Redesigning a nanobody loop against a DUF2470 domain-containing protein

The target was a DUF2470 domain-containing protein from Gordonia, possibly one domain of a longer chain: MPGHEPNSPFADEVVAGVLAHMNGDHADDSLVICKALGDRPDATAAVMTGFDDRVAIFDVTVPEGVVEMRFDWDRPIKDRTDVRMAVVAMFRDAQARLGITPA

The parent at the outset was a nanobody, numbered here sequentially along its chain: QVQLQESGGGLVQAGGSLRLSCAASGTIVSIDSMGWYRQAPGKEREFVATIDSGGSTNYADSVKGRFTISRDNAKNTVYLQMNSLKPEDTAVYYCAVRISGTSRYVLYITYWGQGTQVTVSS

Here is the predicted structure of the unmutated complex.
Amino acid sequence: MPGHEPNSPFADEVVAGVLAHMNGDHADDSLVICKALGDRPDATAAVMTGFDDRVAIFDVTVPEGVVEMRFDWDRPIKDRTDVRMAVVAMFRDAQARLGITPA
Amino acid sequence: QVQLQESGGGLVQAGGSLRLSCAASGTIVSIDSMGWYRQAPGKEREFVATIDSGGSTNYADSVKGRFTISRDNAKNTVYLQMNSLKPEDTAVYYCAVRISGTSRYVLYITYWGQGTQVTVSS
Repeated sequence: MPGHEPNSPFADEVVAGVLAHMNGDHADDSLVICKALGDRPDATAAVMTGFDDRVAIFDVTVPEGVVEMRFDWDRPIKDRTDVRMAVVAMFRDAQARLGITPA
Repeated sequence: QVQLQESGGGLVQAGGSLRLSCAASGTIVSIDSMGWYRQAPGKEREFVATIDSGGSTNYADSVKGRFTISRDNAKNTVYLQMNSLKPEDTAVYYCAVRISGTSRYVLYITYWGQGTQVTVSS
């Protein structure tokens, strides 16, 4: 089930665009984030289902089913550029935790 | 790492009652909240009720006064007492358990049960 959307300062159109971009082009990045920062190395898929100015929300496939993970942003979020930069930072932290380096 | 075992569903006539149970087991540090959701055929999953660790409850308007959520913290179990059932309550009922995350990045992880069928005949 999709997670509950927090009260969001973002227009629905902006949220939908960000989700489409993340899930179409960066699903593998989302998986790395959730495996490392969510402490579920056994995850096999992750889909971003929502966000607001405080949290990012993922549905994550693990052996026992689909779980919802909610992550605090590490910085203030005012627009989709801020979301992109925050996700990049989370991805870099996740790579470091897993020992994955850009090749 | 967390398993949810749901029980208590079945077939009941309108006006009747059912009690659902959901027991959480496995690697559990802290349960933040527990709840029930339902999904009727051809519809999206909808919120029914939640109860937090302090016992504070919240209900969907459609079930207020008829359904009662409760929890037993010693057993990590949540219950849904469903009274005055209507055909409109027919759905698969899913248990949800929100557990506090263990890293500084993850606030919560929510686990879902496999669902239990509730059918209310007129």

Every structure and every binding effect below was computed, not measured, and should be read as a prediction.

The site on the target combined a strand, Val66 to Asp72, with neighboring helix residues including Leu37, Gly38, Met90, Asp93 and Arg97. Greasy side chains (Leu37, Val67, Met69, Phe71) lay among charged ones, many of them acidic (Glu64, Glu68, Asp72, Asp74, Asp93). The binder met it mostly with its third loop, CDR3, whose backbone paired with the target's Glu68, Arg70 and Asp72. Binder Tyr105 sat against Leu37 and Phe71 and hydrogen-bonded to Asp93, while binder Ile109 covered Val67 and Met69. All mutations below are in the binder.

The first variant carried glycine 35 to glutamate, in CDR1, and serine 103 to threonine, in CDR3. Gly35 had no steady contact with the target; the Ser103 side chain hydrogen-bonded to the backbone of the target's Leu37. Computed binding went up, and both mutations were carried forward. Thr103 kept that hydrogen bond and also rested on Leu37, perhaps because its extra methyl group added greasy contact. Glu35 still touched nothing steadily, and the pair was not separated.

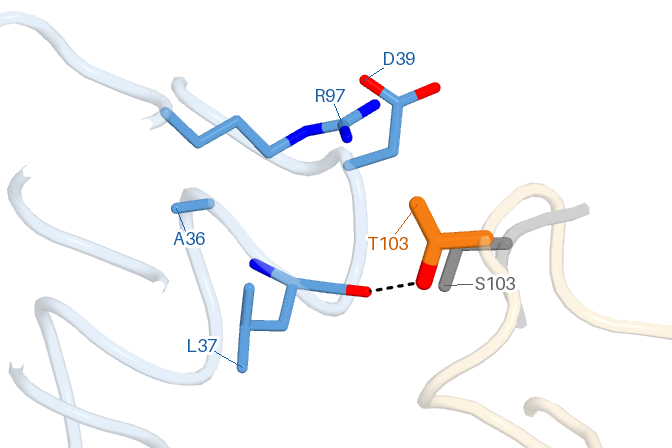
Close-up of serine 103 to threonine near the target's Leu37, Asp39 and Arg97, with the old side chain gray, the new one orange and target residues blue. In every panel, a dashed line is a polar contact in that particular model; a bond that most other predictions lack is treated as absent in the text.

Next came valine 106 to leucine, in CDR3, where valine had lain against the target's Phe71. The variant came out ahead in the prediction and became the parent. Leu106 reached Gly38 as well as Phe71, probably because the larger greasy side chain covered more surface. In the same model, binder Arg104 formed salt bridges with Asp74 and Asp93.

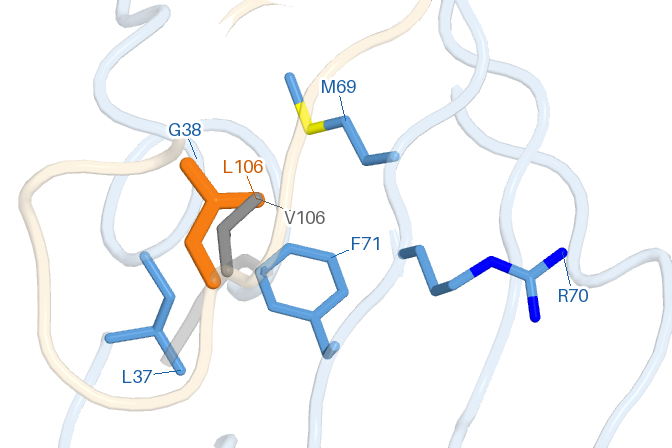
Close-up of valine 106 to leucine, with the target's Leu37, Gly38, Met69, Arg70 and Phe71.

Tyrosine 108 to arginine was then tested in CDR3. Tyr108 paired with the target's Arg70 through its backbone, and its side chain packed on and hydrogen-bonded to the same residue. Computed binding went down sharply, so the parent stayed. The backbone pairing survived, but Arg108 now sat beside Arg70, and two positive charges in close quarters probably repelled each other.

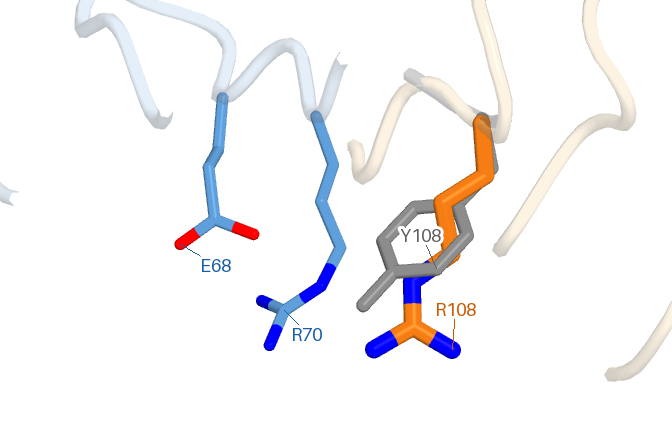
Close-up of tyrosine 108 to arginine, with the target's Glu68 and Arg70.

A four-mutation variant combined glutamate 35 to glycine, asparagine 58 to lysine (in CDR2), serine 100 to arginine and leucine 106 to alanine. Only Leu106 had substantial contacts, with Gly38 and Phe71; Glu35 grazed the target's Met1. The variant fell far behind in the prediction and was dropped. Ala106 kept Phe71 but lost Gly38, and Arg104 lost its salt bridge with Asp74. The shortened greasy side chain is a likely contributor, though the four changes were not separated here.

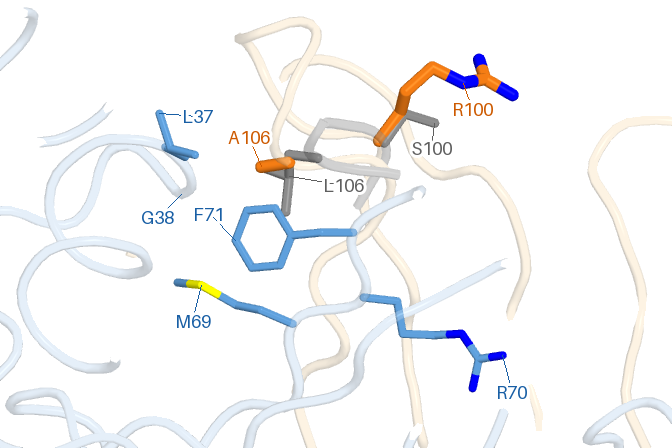
Close-up of leucine 106 to alanine and serine 100 to arginine, with the target's Leu37, Gly38, Met69, Arg70 and Phe71.

Tyrosine 108 to serine revisited the residue beside the target's Arg70. This time computed binding was essentially level with the parent, which was kept. Ser108 retained the backbone pairing but lost the side-chain contacts, while binder Arg98 gained a salt bridge with Glu68. The tyrosine side chain apparently contributed little, and a small uncharged replacement avoided the charge clash expected for arginine.

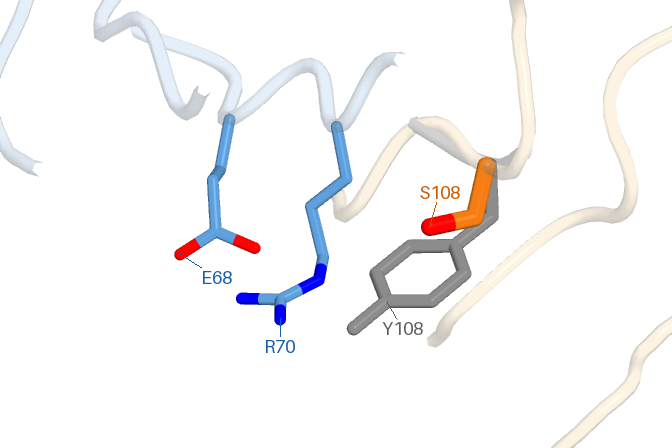
Close-up of tyrosine 108 to serine, with the target's Glu68 and Arg70.

Serine 100 to arginine was then tried alone, at a CDR3 position with no steady target contact. The prediction barely moved, and the parent stayed. Arg100 found no steady partner either, which fits a position pointing away from the interface.

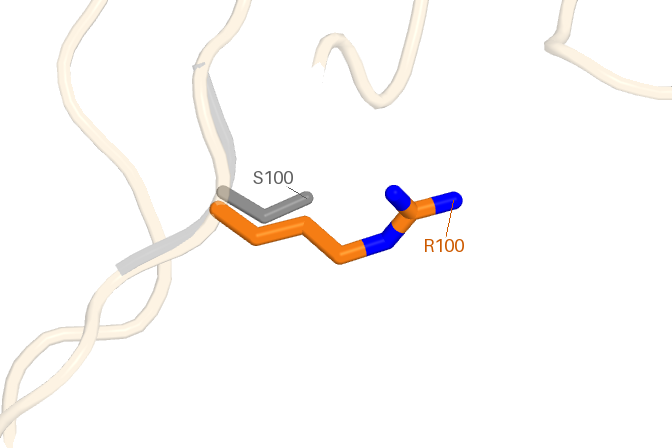
Close-up of serine 100 to arginine, where no target residue is close enough to be drawn.

Arginine 104 to lysine changed the residue that bridged the target's Asp74 and Asp93. Computed binding held about even, with no change of parent. Lys104 kept the salt bridge with Asp74 but not the one with Asp93; retaining a positive charge near these acids may have been enough.

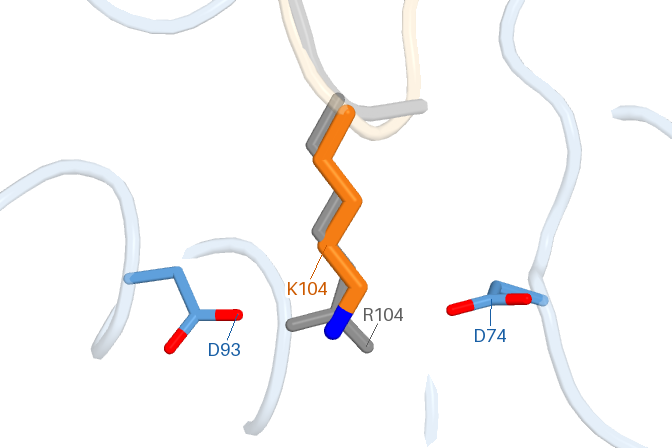
Close-up of arginine 104 to lysine, with the target's Asp74 and Asp93.

Arginine 104 to serine was paired with threonine 110 to asparagine. Arg104 made the two salt bridges just described, and Thr110 paired with the target's Glu68 through its backbone. The double variant came out far behind, and the parent stood. Ser104 had no steady contact, whereas Asn110 kept the backbone pairing and added a hydrogen bond to Glu68. Loss of the positive charge at 104 is the likelier cause, but the two mutations were not tested apart.

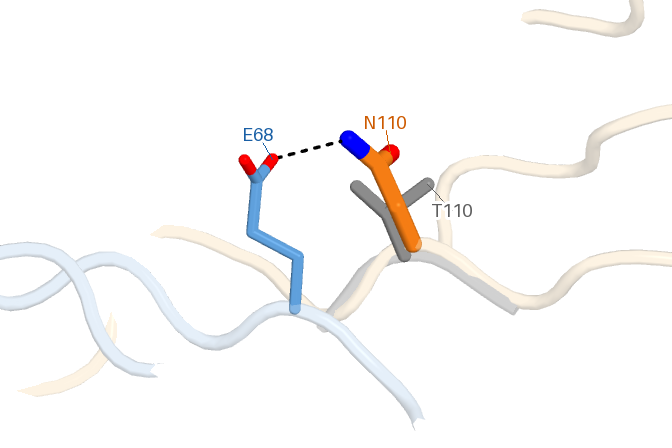
Close-up of threonine 110 to asparagine, with the target's Glu68.

Another pair joined threonine 102 to lysine with leucine 106 to tyrosine. Thr102 only brushed the target's Asp39, while Leu106 lay on Gly38 and Phe71. Computed binding dropped heavily, and neither mutation was kept. The model gave no reliable placement for the variant, so its contacts cannot be read; the bulkier tyrosine may have fitted poorly where leucine had been.

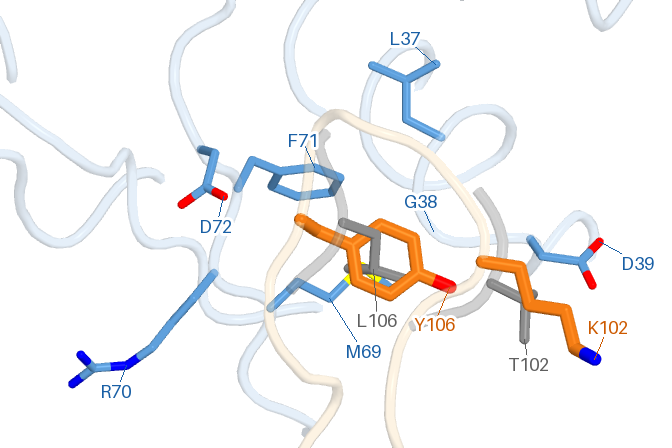
Close-up of leucine 106 to tyrosine and threonine 102 to lysine, with target residues including Leu37, Gly38, Asp39 and Phe71.

Arginine 98 to proline came together with leucine 107 to isoleucine. Arg98 stood near the like-charged Arg70 of the target; Leu107 paired with Arg70 through its backbone and packed on Arg70, Phe71 and Asp72. The variant came out behind, and the parent remained. Ile107 reproduced every leucine contact, while Pro98 made none. Losing a positive charge near Glu68 may have mattered, but the pair leaves the cause open.

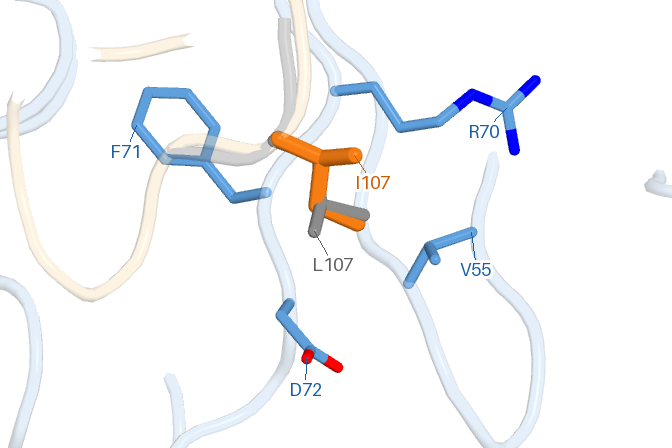
Close-up of leucine 107 to isoleucine, with the target's Val55, Arg70, Phe71 and Asp72.

Isoleucine 109 to leucine altered the side chain resting on the target's Val67 and Met69. Computed binding went down, and isoleucine was retained. Leu109 touched the same two residues, so the contacts do not explain the loss; the different branching may have fitted less well.

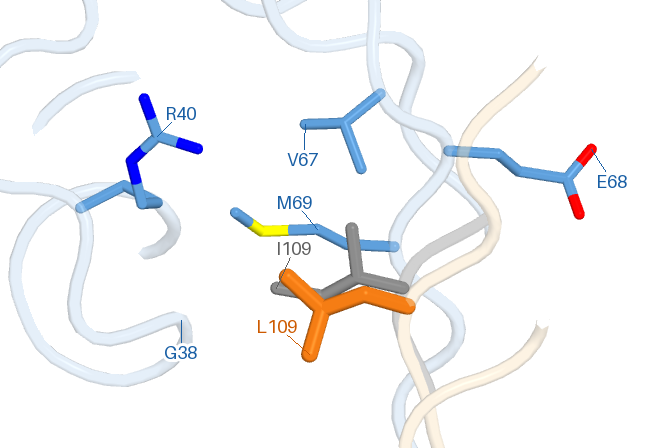
Close-up of isoleucine 109 to leucine, with the target's Gly38, Arg40, Val67, Glu68 and Met69.

Leucine 107 to histidine tested the position lying over Arg70, Phe71 and Asp72 on its own. The prediction put it behind the parent, which stayed. His107 kept the backbone pairing but lost Phe71, and Tyr105 also let go of Phe71 and Trp73. A more polar side chain probably suited this greasy patch less well.

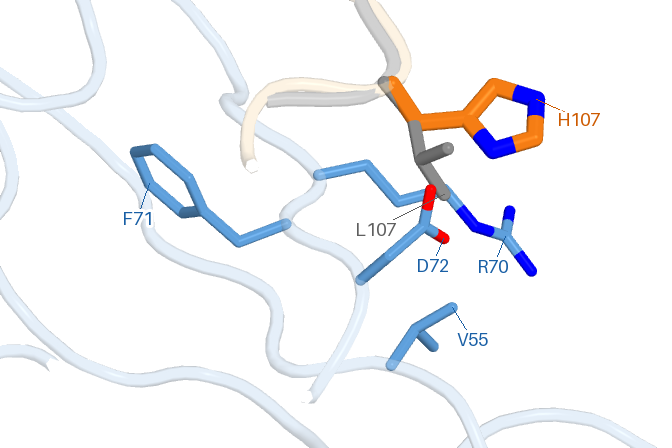
Close-up of leucine 107 to histidine, with the target's Val55, Arg70, Phe71 and Asp72.

The next variant combined glutamate 35 to glycine, serine 100 to arginine, tyrosine 108 to serine and threonine 110 to arginine. Of the old residues, Glu35 grazed Met1, Ser100 touched nothing, Tyr108 engaged Arg70, and Thr110 met Glu68 only through its backbone. Computed binding rose, and all four mutations were carried into the new parent. Arg110 kept the backbone pairing and added packing and a salt bridge to Glu68. Since the changes at 100 and 108 had been neutral alone, this opposite-charge pairing is a plausible source of the gain, although neither it nor the return to Gly35 was isolated.

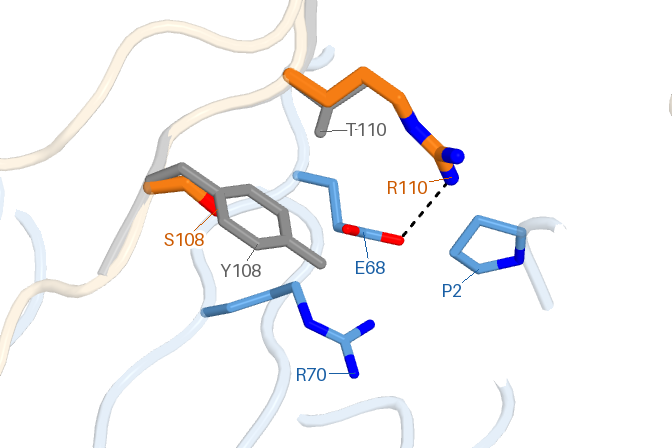
Close-up of tyrosine 108 to serine and threonine 110 to arginine, with the target's Pro2, Glu68 and Arg70.

Four contact residues changed together in the following variant: arginine 98 to histidine, tyrosine 105 to asparagine, leucine 107 to glutamate and arginine 110 to aspartate. Arg98 and Arg110 both bridged the target's Glu68, Tyr105 filled a pocket around Leu37, Phe71, Trp73 and Met90, and Leu107 covered Phe71. The variant landed far behind, and the parent was kept. No dependable pose emerged. Removing aromatic and greasy surface while placing negative charge near Glu68 probably hurt, but the shares cannot be divided.

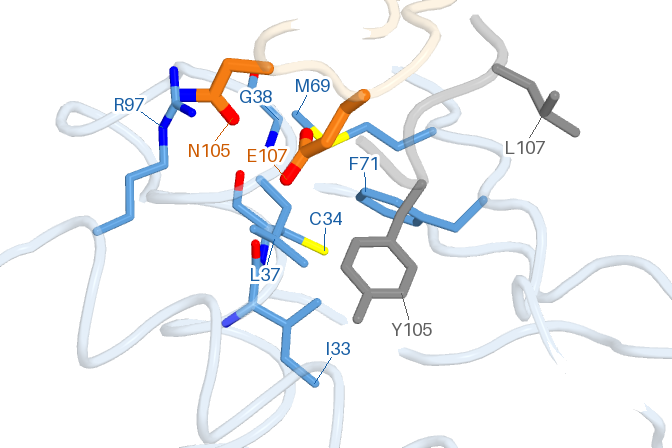
Close-up of tyrosine 105 to asparagine and leucine 107 to glutamate, laid onto the earlier design's pose, with target residues including Leu37, Met69, Phe71 and Arg97.

Leucine 106 to glycine was joined by arginine 110 to threonine. Leu106 packed on Gly38 and Phe71; Arg110 held its salt bridge with Glu68. Computed binding fell steeply, leaving the parent in place. Gly106 merely skimmed Arg70 and Asp72, Thr110 kept only the backbone pairing, and neighboring Leu107 lost its pairing with Arg70. Lost greasy surface and lost charge may both have contributed.

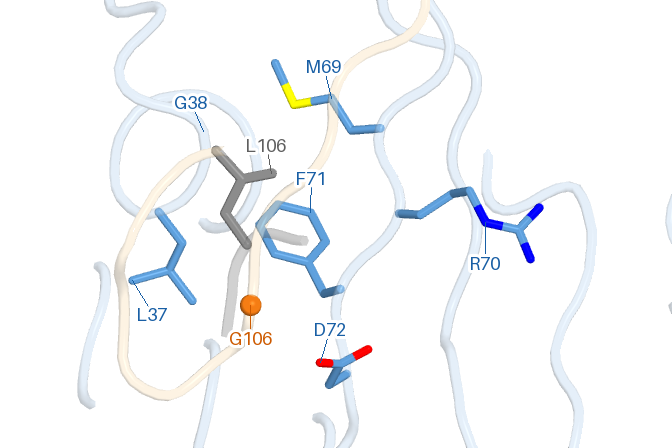
Close-up of leucine 106 to glycine, with the target's Leu37, Gly38, Met69, Arg70, Phe71 and Asp72.

Leucine 106 to methionine kept a greasy side chain over Gly38 and Phe71. The variant nevertheless came out behind, and leucine stayed. Met106 held both contacts and added Met69, while Thr103 lost its packing on Arg97 and Gln1 its backbone hydrogen bond to Glu64. The contacts at 106 do not explain the drop; methionine's greater flexibility may have played a part.

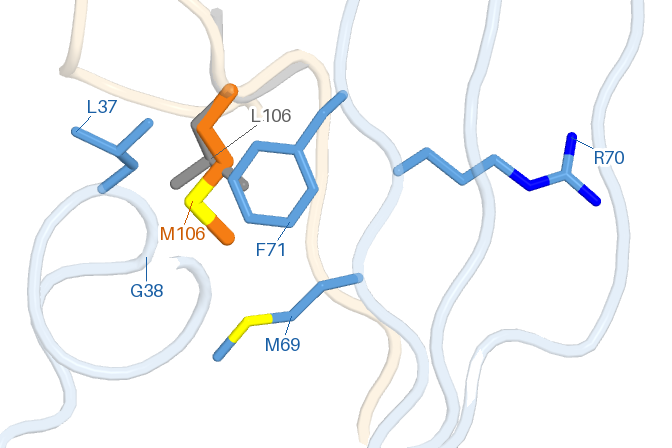
Close-up of leucine 106 to methionine, with the target's Leu37, Gly38, Met69, Arg70 and Phe71.

The best design overall was therefore the parent that already carried Arg110. It differed from the starting nanobody by Arg100, Thr103, Leu106, Ser108 and Arg110, with Gly35 restored, and its computed binding was far ahead of the start: QVQLQESGGGLVQAGGSLRLSCAASGTIVSIDSMGWYRQAPGKEREFVATIDSGGSTNYADSVKGRFTISRDNAKNTVYLQMNSLKPEDTAVYYCAVRIRGTTRYLLSIRYWGQGTQVTVSS

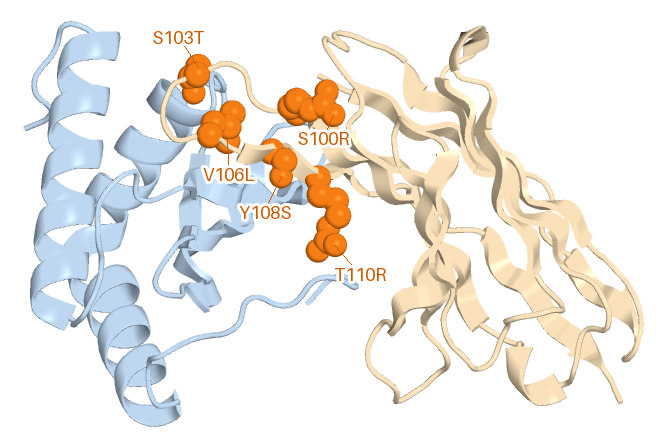
The whole final complex, target pale blue and binder pale orange, with the side chains that differ from the start as orange spheres.

For this target, the predictions favor a CDR3 that pairs its backbone with the strand at Glu68, Arg70 and Asp72 and sets greasy side chains between charged ones. Position 106 favors leucine: valine and methionine were behind it, and alanine, tyrosine and glycine appeared only in combinations that fell far behind. Position 107 favors leucine over histidine, with isoleucine unresolved, and 109 favors isoleucine over leucine. Tyr105, the most richly connected residue, looks worth keeping, though it was changed only alongside others. Position 104 seems to want a positive charge facing Asp74 and Asp93, with arginine and lysine nearly equal. Arginine at 110 probably helps by meeting Glu68, and threonine at 103 may help beside Leu37, but neither was tested alone. Position 108 tolerates tyrosine or serine, but arginine should be avoided beside the target's Arg70. Position 100 had little influence. In general, the predictions advise against trimming the greasy contacts at 106 or putting positive charge against Arg70, and they lean against negative charge near Glu68.